# Minibinder variants against a CCHC-type zinc finger protein from Escallonia herrerae

Target sequence: MVFVTLKDMGSDFHRLERFDGGDFVRWQRKMHFLPVTMKVYYVIVNPRPPEPGENEEESVTKTRERLRWDQDDEICRGHILNGMSNTLFDAYHTVKTAKELWNQLERRYITEDATSKRFIVSKFFDYKMVDGRSVMEQFNEIKSILDRYSQHKLALDEFIVVTSIIDKLPPSWKNFRNSLKHRKEDINLDELGTHLRIEEDLRKEEKSKSEGSNHFLSKLSKRKVNVMLRKTMKMKWNLEGANE

Starting binder sequence: MTVDFSGMTKRQQFAYIMREKNLAQIPRNAHEDLAELRRSGRATGEAIAAVLEEAAFKVRIVLENFRPED

Co-folded model of the target and the binder:
Amino acid sequence: MVFVTLKDMGSDFHRLERFDGGDFVRWQRKMHFLPVTMKVYYVIVNPRPPEPGENEEESVTKTRERLRWDQDDEICRGHILNGMSNTLFDAYHTVKTAKELWNQLERRYITEDATSKRFIVSKFFDYKMVDGRSVMEQFNEIKSILDRYSQHKLALDEFIVVTSIIDKLPPSWKNFRNSLKHRKEDINLDELGTHLRIEEDLRKEEKSKSEGSNHFLSKLSKRKVNVMLRKTMKMKWNLEGANE
Amino acid sequence: MTVDFSGMTKRQQFAYIMREKNLAQIPRNAHEDLAELRRSGRATGEAIAAVLEEAAFKVRIVLENFRPED
Repeated sequence: MVFVTLKDMGSDFHRLERFDGGDFVRWQRKMHFLPVTMKVYYVIVNPRPPEPGENEEESVTKTRERLRWDQDDEICRGHILNGMSNTLFDAYHTVKTAKELWNQLERRYITEDATSKRFIVSKFFDYKMVDGRSVMEQFNEIKSILDRYSQHKLALDEFIVVTSIIDKLPPSWKNFRNSLKHRKEDINLDELGTHLRIEEDLRKEEKSKSEGSNHFLSKLSKRKVNVMLRKTMKMKWNLEGANE
Repeated sequence: MTVDFSGMTKRQQFAYIMREKNLAQIPRNAHEDLAELRRSGRATGEAIAAVLEEAAFKVRIVLENFRPED
């Protein structure tokens, strides 16, 4: 029950990672558990009990309730401030109440969290694979970007994700990309990863065979090509160039 | 009593002060809650135990979260 919820708060299950300006909504959800557990969150929601008027008598119970509210407000504000980076602590430690502090953070960082989400979305859609790097390495980088989508509660349709990744394949993979696009059955992300790994392994194996064959063929072909060039001036292709 | 804050950052001073305030206040609030249970006729053994267990749990949270050395 409560202990299960507290375990979701990090490696030390009672400590929160400090908010540094990123991922505000996630931090706010986790931060919310501390004031709730300390039974001080109510000062963010409920107003301070009003002072009696000049001519009003107030019961001891009401006076104690207001004093407890003031104590709880200081504790709540303290926990929120403690959950912030040193830079943000310096900026916010003068805010007088937990409610105002909570509201200022929401006004400031809900908008910035949306900006962070747009930046993460742009990273995915702008990503282009290049031929100078392993396709599996680049695929895993894209998956890492998509994992950050999950952390921000963003959802992309898996068909869109898979189709987009296929279109991001490097230029030398054009024929493979086209073969995937002509499939009648959709593939999921895990299946795509499997296909990419198999194709990359095949290309590494063929590159090894081609380099060995090109060394042998280069020696043999130089003799035959020199004879043929003197006769016809037309020659067969360089085998290595045709594959790149 | 004054505490020597020499060599402590503003943040460390804040954590120290908040820890000391919470550690002093939690037992006082528990004492007041127990007194209210007695005044209202609700001071069963289970209600008393709940107040004390909550106070102990709050102290543990304070010790874990307010660490001046961090």

All structures and outcomes were computed, and none was measured in an experiment.

## The binder's first helix and tail

The first variant combined methionine in place of Phe5, leucine in place of Lys10 and tyrosine in place of Phe66. It came out level with the baseline, the starting design, in the prediction and was not kept. Position 5 stayed off the interface. Leu10, in the first helix, packed against target Phe89 as well as His93, and Tyr66, in the tail loop, added hydrogen bonds to target Gly78 and His79. Elsewhere, binder Asp33 lost its salt bridge to target Arg68.

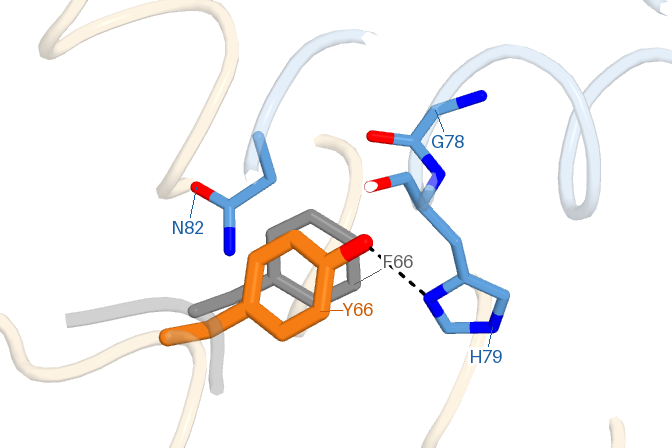
Tyrosine (orange) in place of Phe66 (gray), with target Gly78, His79 and Asn82 (blue). Throughout, dashed lines are the polar contacts of just the one model drawn; some don't hold up in repeat predictions, and the text doesn't count them.

Tyrosine in place of Arg11 was predicted to be harmful. The arginine had hydrogen-bonded to target Asn86 and the backbone of Asn82, Met84 and Ser85. Tyrosine still packed against Arg18 and Phe89 but bonded only to Asn82, perhaps because a rigid ring fitted this polar site poorly.

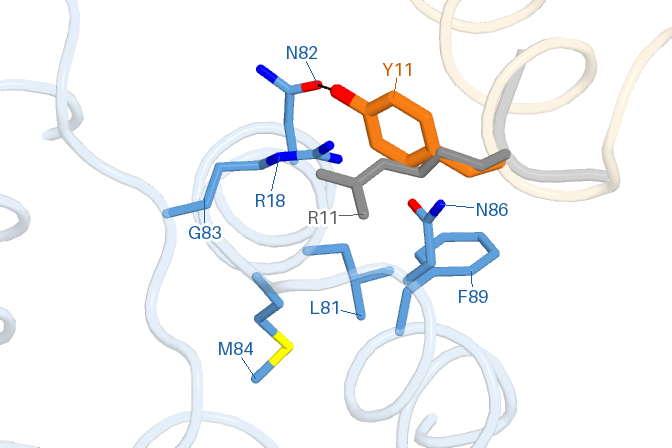
Tyrosine in place of Arg11, near target Arg18, Asn82, Asn86 and Phe89.

With valine in place of Arg11, the prediction hardly moved, and arginine stayed. Valine lay against target Asn86 and Phe89 without hydrogen bonds. Relief of the like-charge pairing with target Arg18, and a new salt bridge from binder Lys10 to target Asp90, may have compensated.

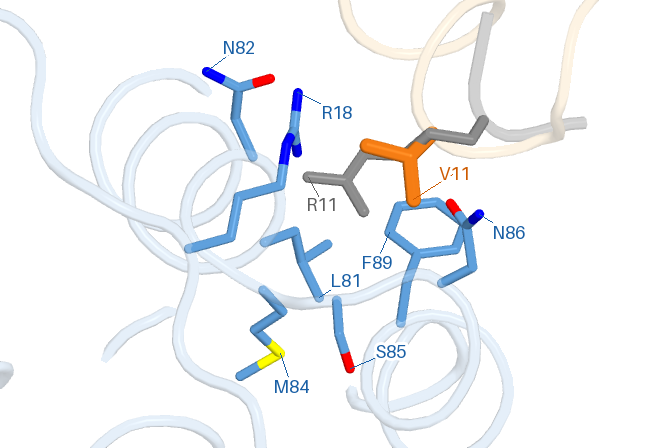
Valine in place of Arg11, near target Arg18, Asn86 and Phe89.

The next variant carried leucine in place of Phe14, tryptophan in place of Glu36 and tryptophan in place of Glu64. It came out behind in the prediction. Leu14 kept the phenylalanine's contacts with target Leu81 and Phe89 but no longer covered Gly78. Trp36 only grazed target Arg64, while Trp64 extended from target His14 to Gly10 and Ser11. No single replacement could be blamed.

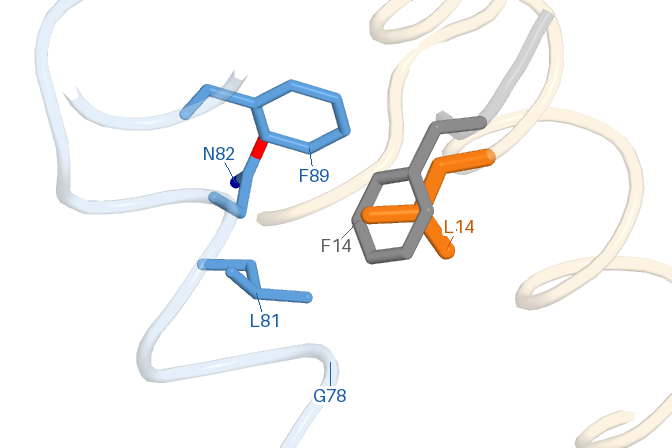
Leucine in place of Phe14, with target Gly78, Leu81, Asn82 and Phe89.

## The end of the second helix and the adjoining loop

Glutamine in place of Asn65 was predicted to be helpful and entered the baseline. The residue kept its backbone hydrogen bond to target Asn82, and now also bonded to the backbone of His14 and Leu16 and packed against Leu34. The extra methylene probably brought the amide within reach of that target loop.

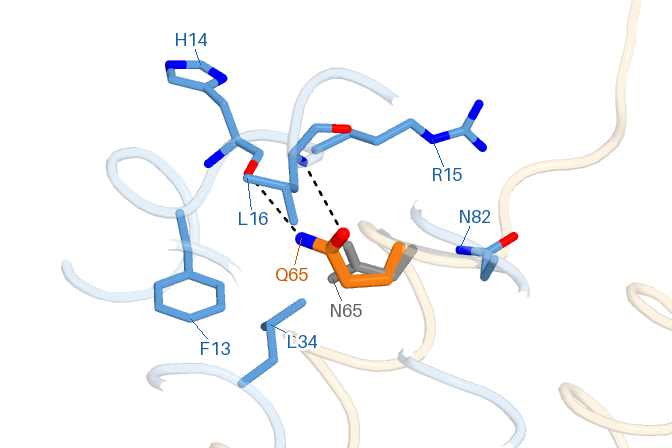
Glutamine in place of Asn65, with target His14, Leu16, Leu34 and Asn82.

Leucine in place of Glu69 was harmless in the prediction but was not adopted. Neither side chain held a steady contact with the target, although neighbouring binder Asp70 gained a salt bridge to target Arg15.

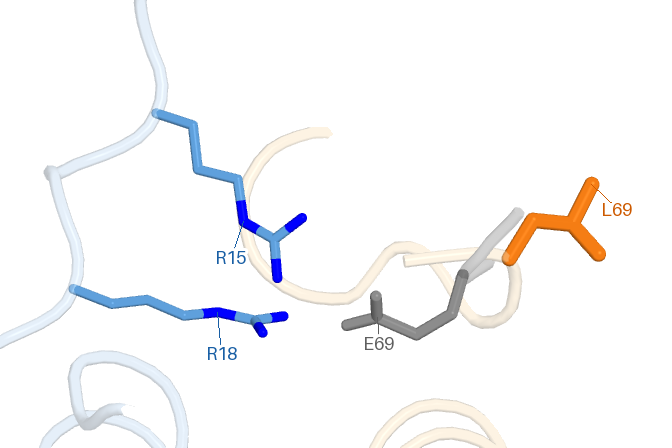
Leucine in place of Glu69, with target Arg15 and Arg18.

Tryptophan in place of Val62 put the design behind in the prediction. Valine had only brushed target Met38, and the much larger indole merely brushed Met38 and His79. These contacts did not explain the loss.

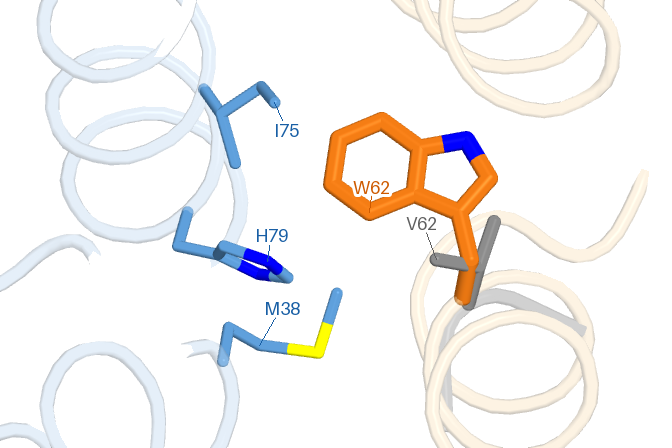
Tryptophan in place of Val62, with target Met38, Ile75 and His79.

A harmful effect was predicted for histidine in place of Phe66. Histidine formed hydrogen bonds to target His79 and Asn82 but gave up the phenylalanine's packing on His79. The site may prefer a larger, less polar ring.

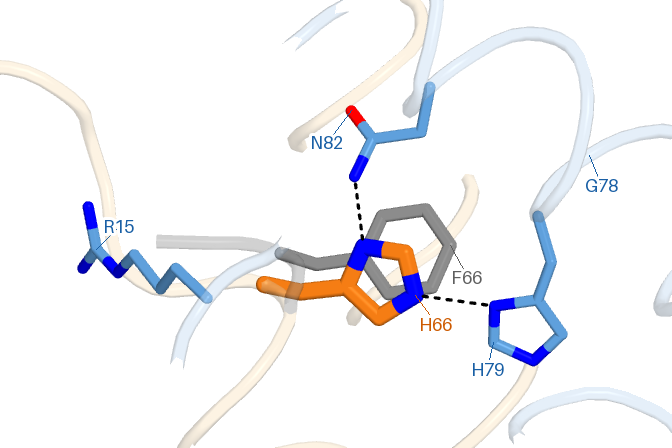
Histidine in place of Phe66, with target Gly78, His79 and Asn82.

## The middle of the first helix

The variant with tryptophan in place of Gln25 came out ahead in the prediction and became the baseline. Glutamine had rested on target Gln71 alone, whereas tryptophan covered Gln71, Glu74 and Ile75. Its broad ring probably buried more nonpolar surface on this target helix.

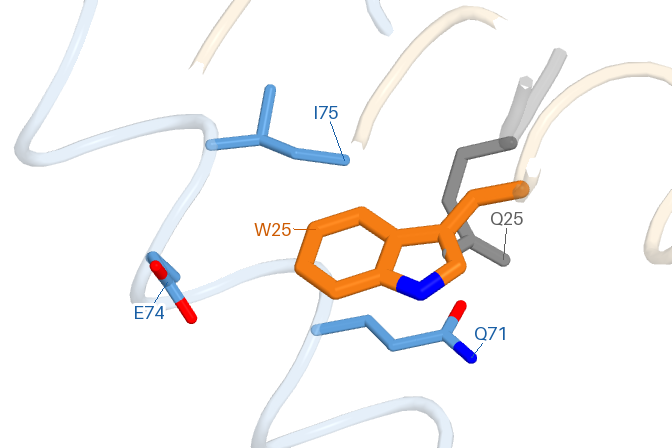
Tryptophan in place of Gln25, with target Gln71, Glu74 and Ile75.

Arginine in place of Trp25 was predicted to be harmful, so tryptophan remained. Arginine stayed against target Gln71 and formed a salt bridge with Glu74, but lost Ile75. Broad packing appeared to be worth more here than charge pairing.

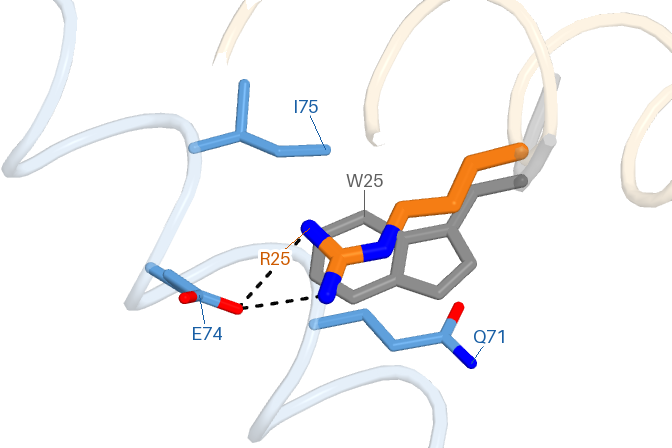
Arginine in place of Trp25, with target Gln71, Glu74 and Ile75.

## Around target Phe89 and the target's N-terminal helix

Glycine in place of Lys10, lysine in place of Arg11 and lysine in place of Arg60 together made no appreciable difference to the prediction and were not retained. Position 10 touched the target only lightly with either residue, and Lys60 just reached target Leu6. Lys11 lost the hydrogen bonds to target Ser85 and Asn86 but kept those to the backbone of Asn82 and Met84, suggesting a partial stand-in for arginine.

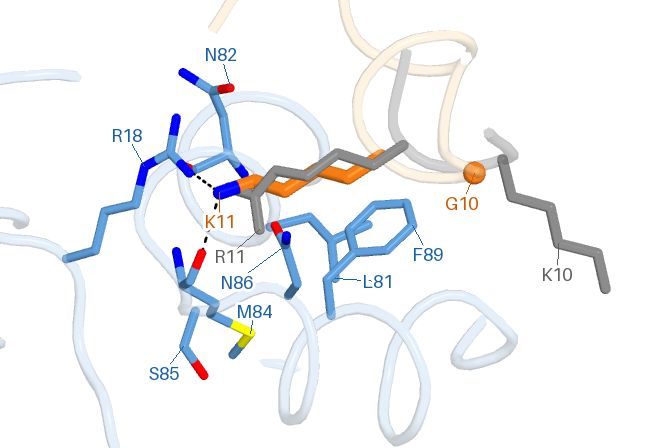
Lysine in place of Arg11 and glycine in place of Lys10, near target Asn82, Met84 and Phe89.

Another variant combined proline in place of Phe14, methionine in place of Arg60 and asparagine in place of Asp70. It fell behind in the prediction. Pro14 retained target Phe89 but lost Gly78 and Leu81, Met60 gained packing on target Phe13, and Asn70 lost a faint contact with target Arg18. Proline, which tends to disrupt helices, was a plausible cause but was not tested alone.

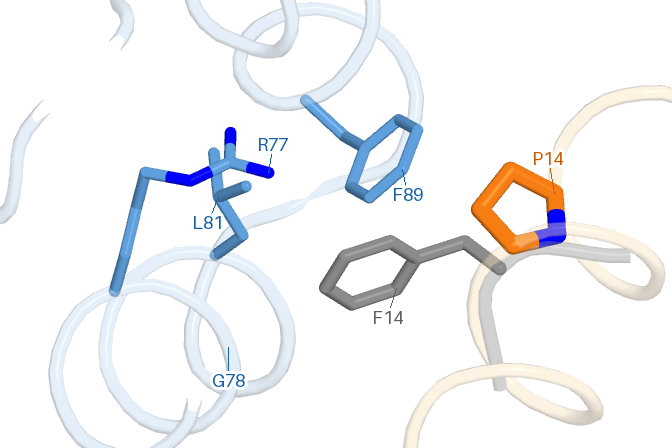
Proline in place of Phe14, with target Gly78, Leu81 and Phe89.

Leucine in place of Lys10, leucine in place of Phe57 and tyrosine in place of Phe66 were then tried together. The combination was predicted to be helpful, and all three joined the baseline. Leu10 turned light contacts with target Phe89 and His93 into packing, and the Tyr66 hydroxyl offered a donor for the backbone of target Gly78 and His79, where new hydrogen bonds appeared. Leu57 only skimmed target Leu6 and Thr37, where phenylalanine had packed. Leu10 and Tyr66 had also featured in the level first variant, on a different baseline, so credit could not be assigned.

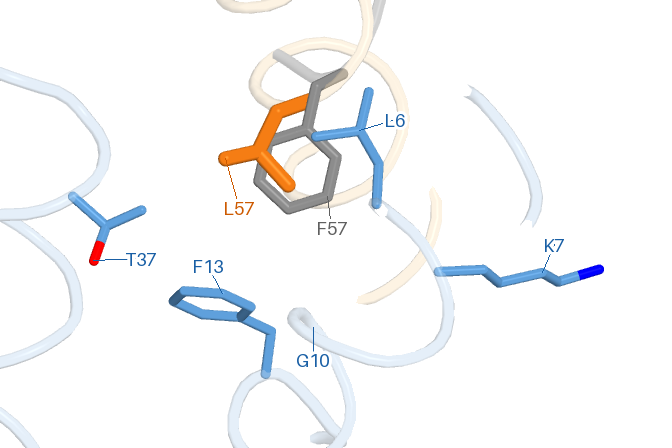
Leucine in place of Phe57, with target Leu6, Phe13 and Thr37.

## The first helix along target residues 74 to 89

Tyrosine in place of Asn22 came out behind in the prediction. Asparagine had made only slight contact with target Met38 and Ile75, while tyrosine packed on Ile75 and hydrogen-bonded to the backbone of Glu74 and Ile75. Binder Gln65 lost its packing on target His79, but the contacts gave no clear reason for the result.

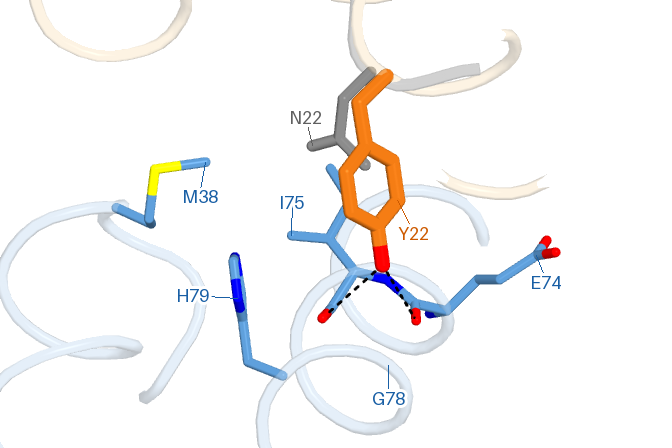
Tyrosine in place of Asn22, with target Met38, Glu74 and Ile75.

The prediction for glutamate in place of Arg11 was harmful. Glutamate formed a salt bridge with target Arg18 but lost the Phe89 packing and all of arginine's hydrogen bonds, as its carboxylate could not donate to backbone carbonyls. Binder Leu10, Met18 and Trp25 also lost contacts, suggesting that the helix had shifted.

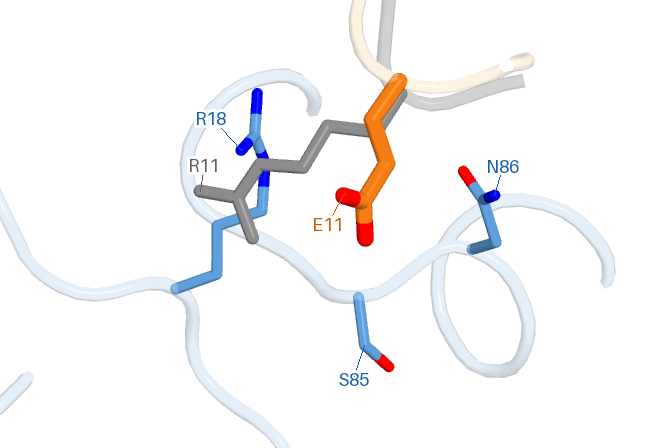
Glutamate in place of Arg11, with target Arg18, Ser85 and Asn86 and the old binder laid onto the new pose.

Isoleucine in place of Arg11 came out far behind in the prediction. The binder could no longer be placed reliably on the target, so no new contacts could be read. Isoleucine cannot supply arginine's hydrogen bonds, but neither could valine, which was tolerated on an earlier baseline, so the size of the loss remained unexplained.

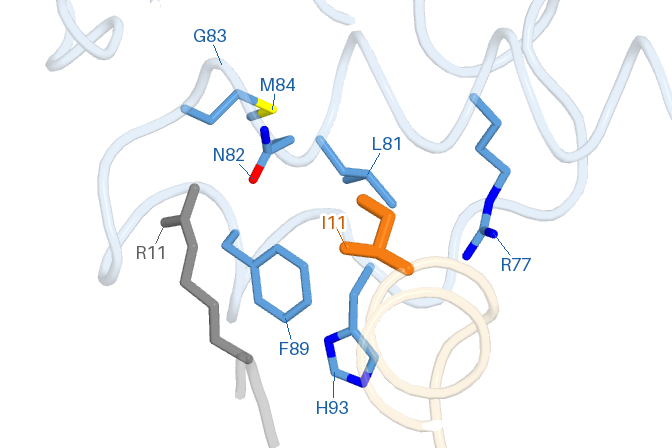
Isoleucine in place of Arg11, laid onto the earlier design's pose near target Asn82, Met84 and Phe89.

## The resulting interface

The best design carried Leu10, Trp25, Leu57, Gln65 and Tyr66. It came out far ahead of the starting design in the prediction, with a confidently modelled interface.

Final binder sequence: MTVDFSGMTLRQQFAYIMREKNLAWIPRNAHEDLAELRRSGRATGEAIAAVLEEAALKVRIVLEQYRPED

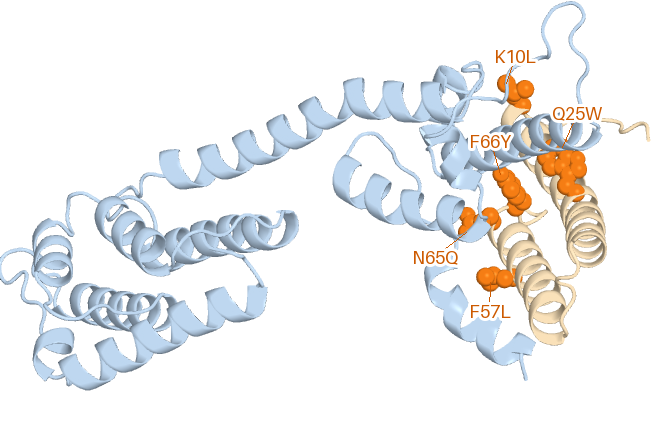
The final complex, with the target pale blue, the binder pale orange and the changed side chains as orange spheres.

The predictions favored a broad aromatic at binder position 25, over target Gln71, Glu74 and Ile75, and glutamine at 65, long enough to reach the backbone of the target loop around His14. At 11, nothing surpassed arginine, which hydrogen-bonded to the target stretch from Leu81 to Asn86. Phenylalanine at 14, against target Gly78, Leu81 and Phe89, appeared worth keeping, although it was only replaced in combinations. Leu10, Leu57 and Tyr66 were supported only as a group. Binder Lys21 paired with target Glu74, and Glu32 and Asp33 with target Arg68, but these salt bridges went untested.

The predictions disfavored tyrosine, glutamate and especially isoleucine at 11, tyrosine at 22, arginine at 25, tryptophan at 62 and histidine at 66. In particular, they did not reward giving up packing or backbone hydrogen bonds to gain a salt bridge.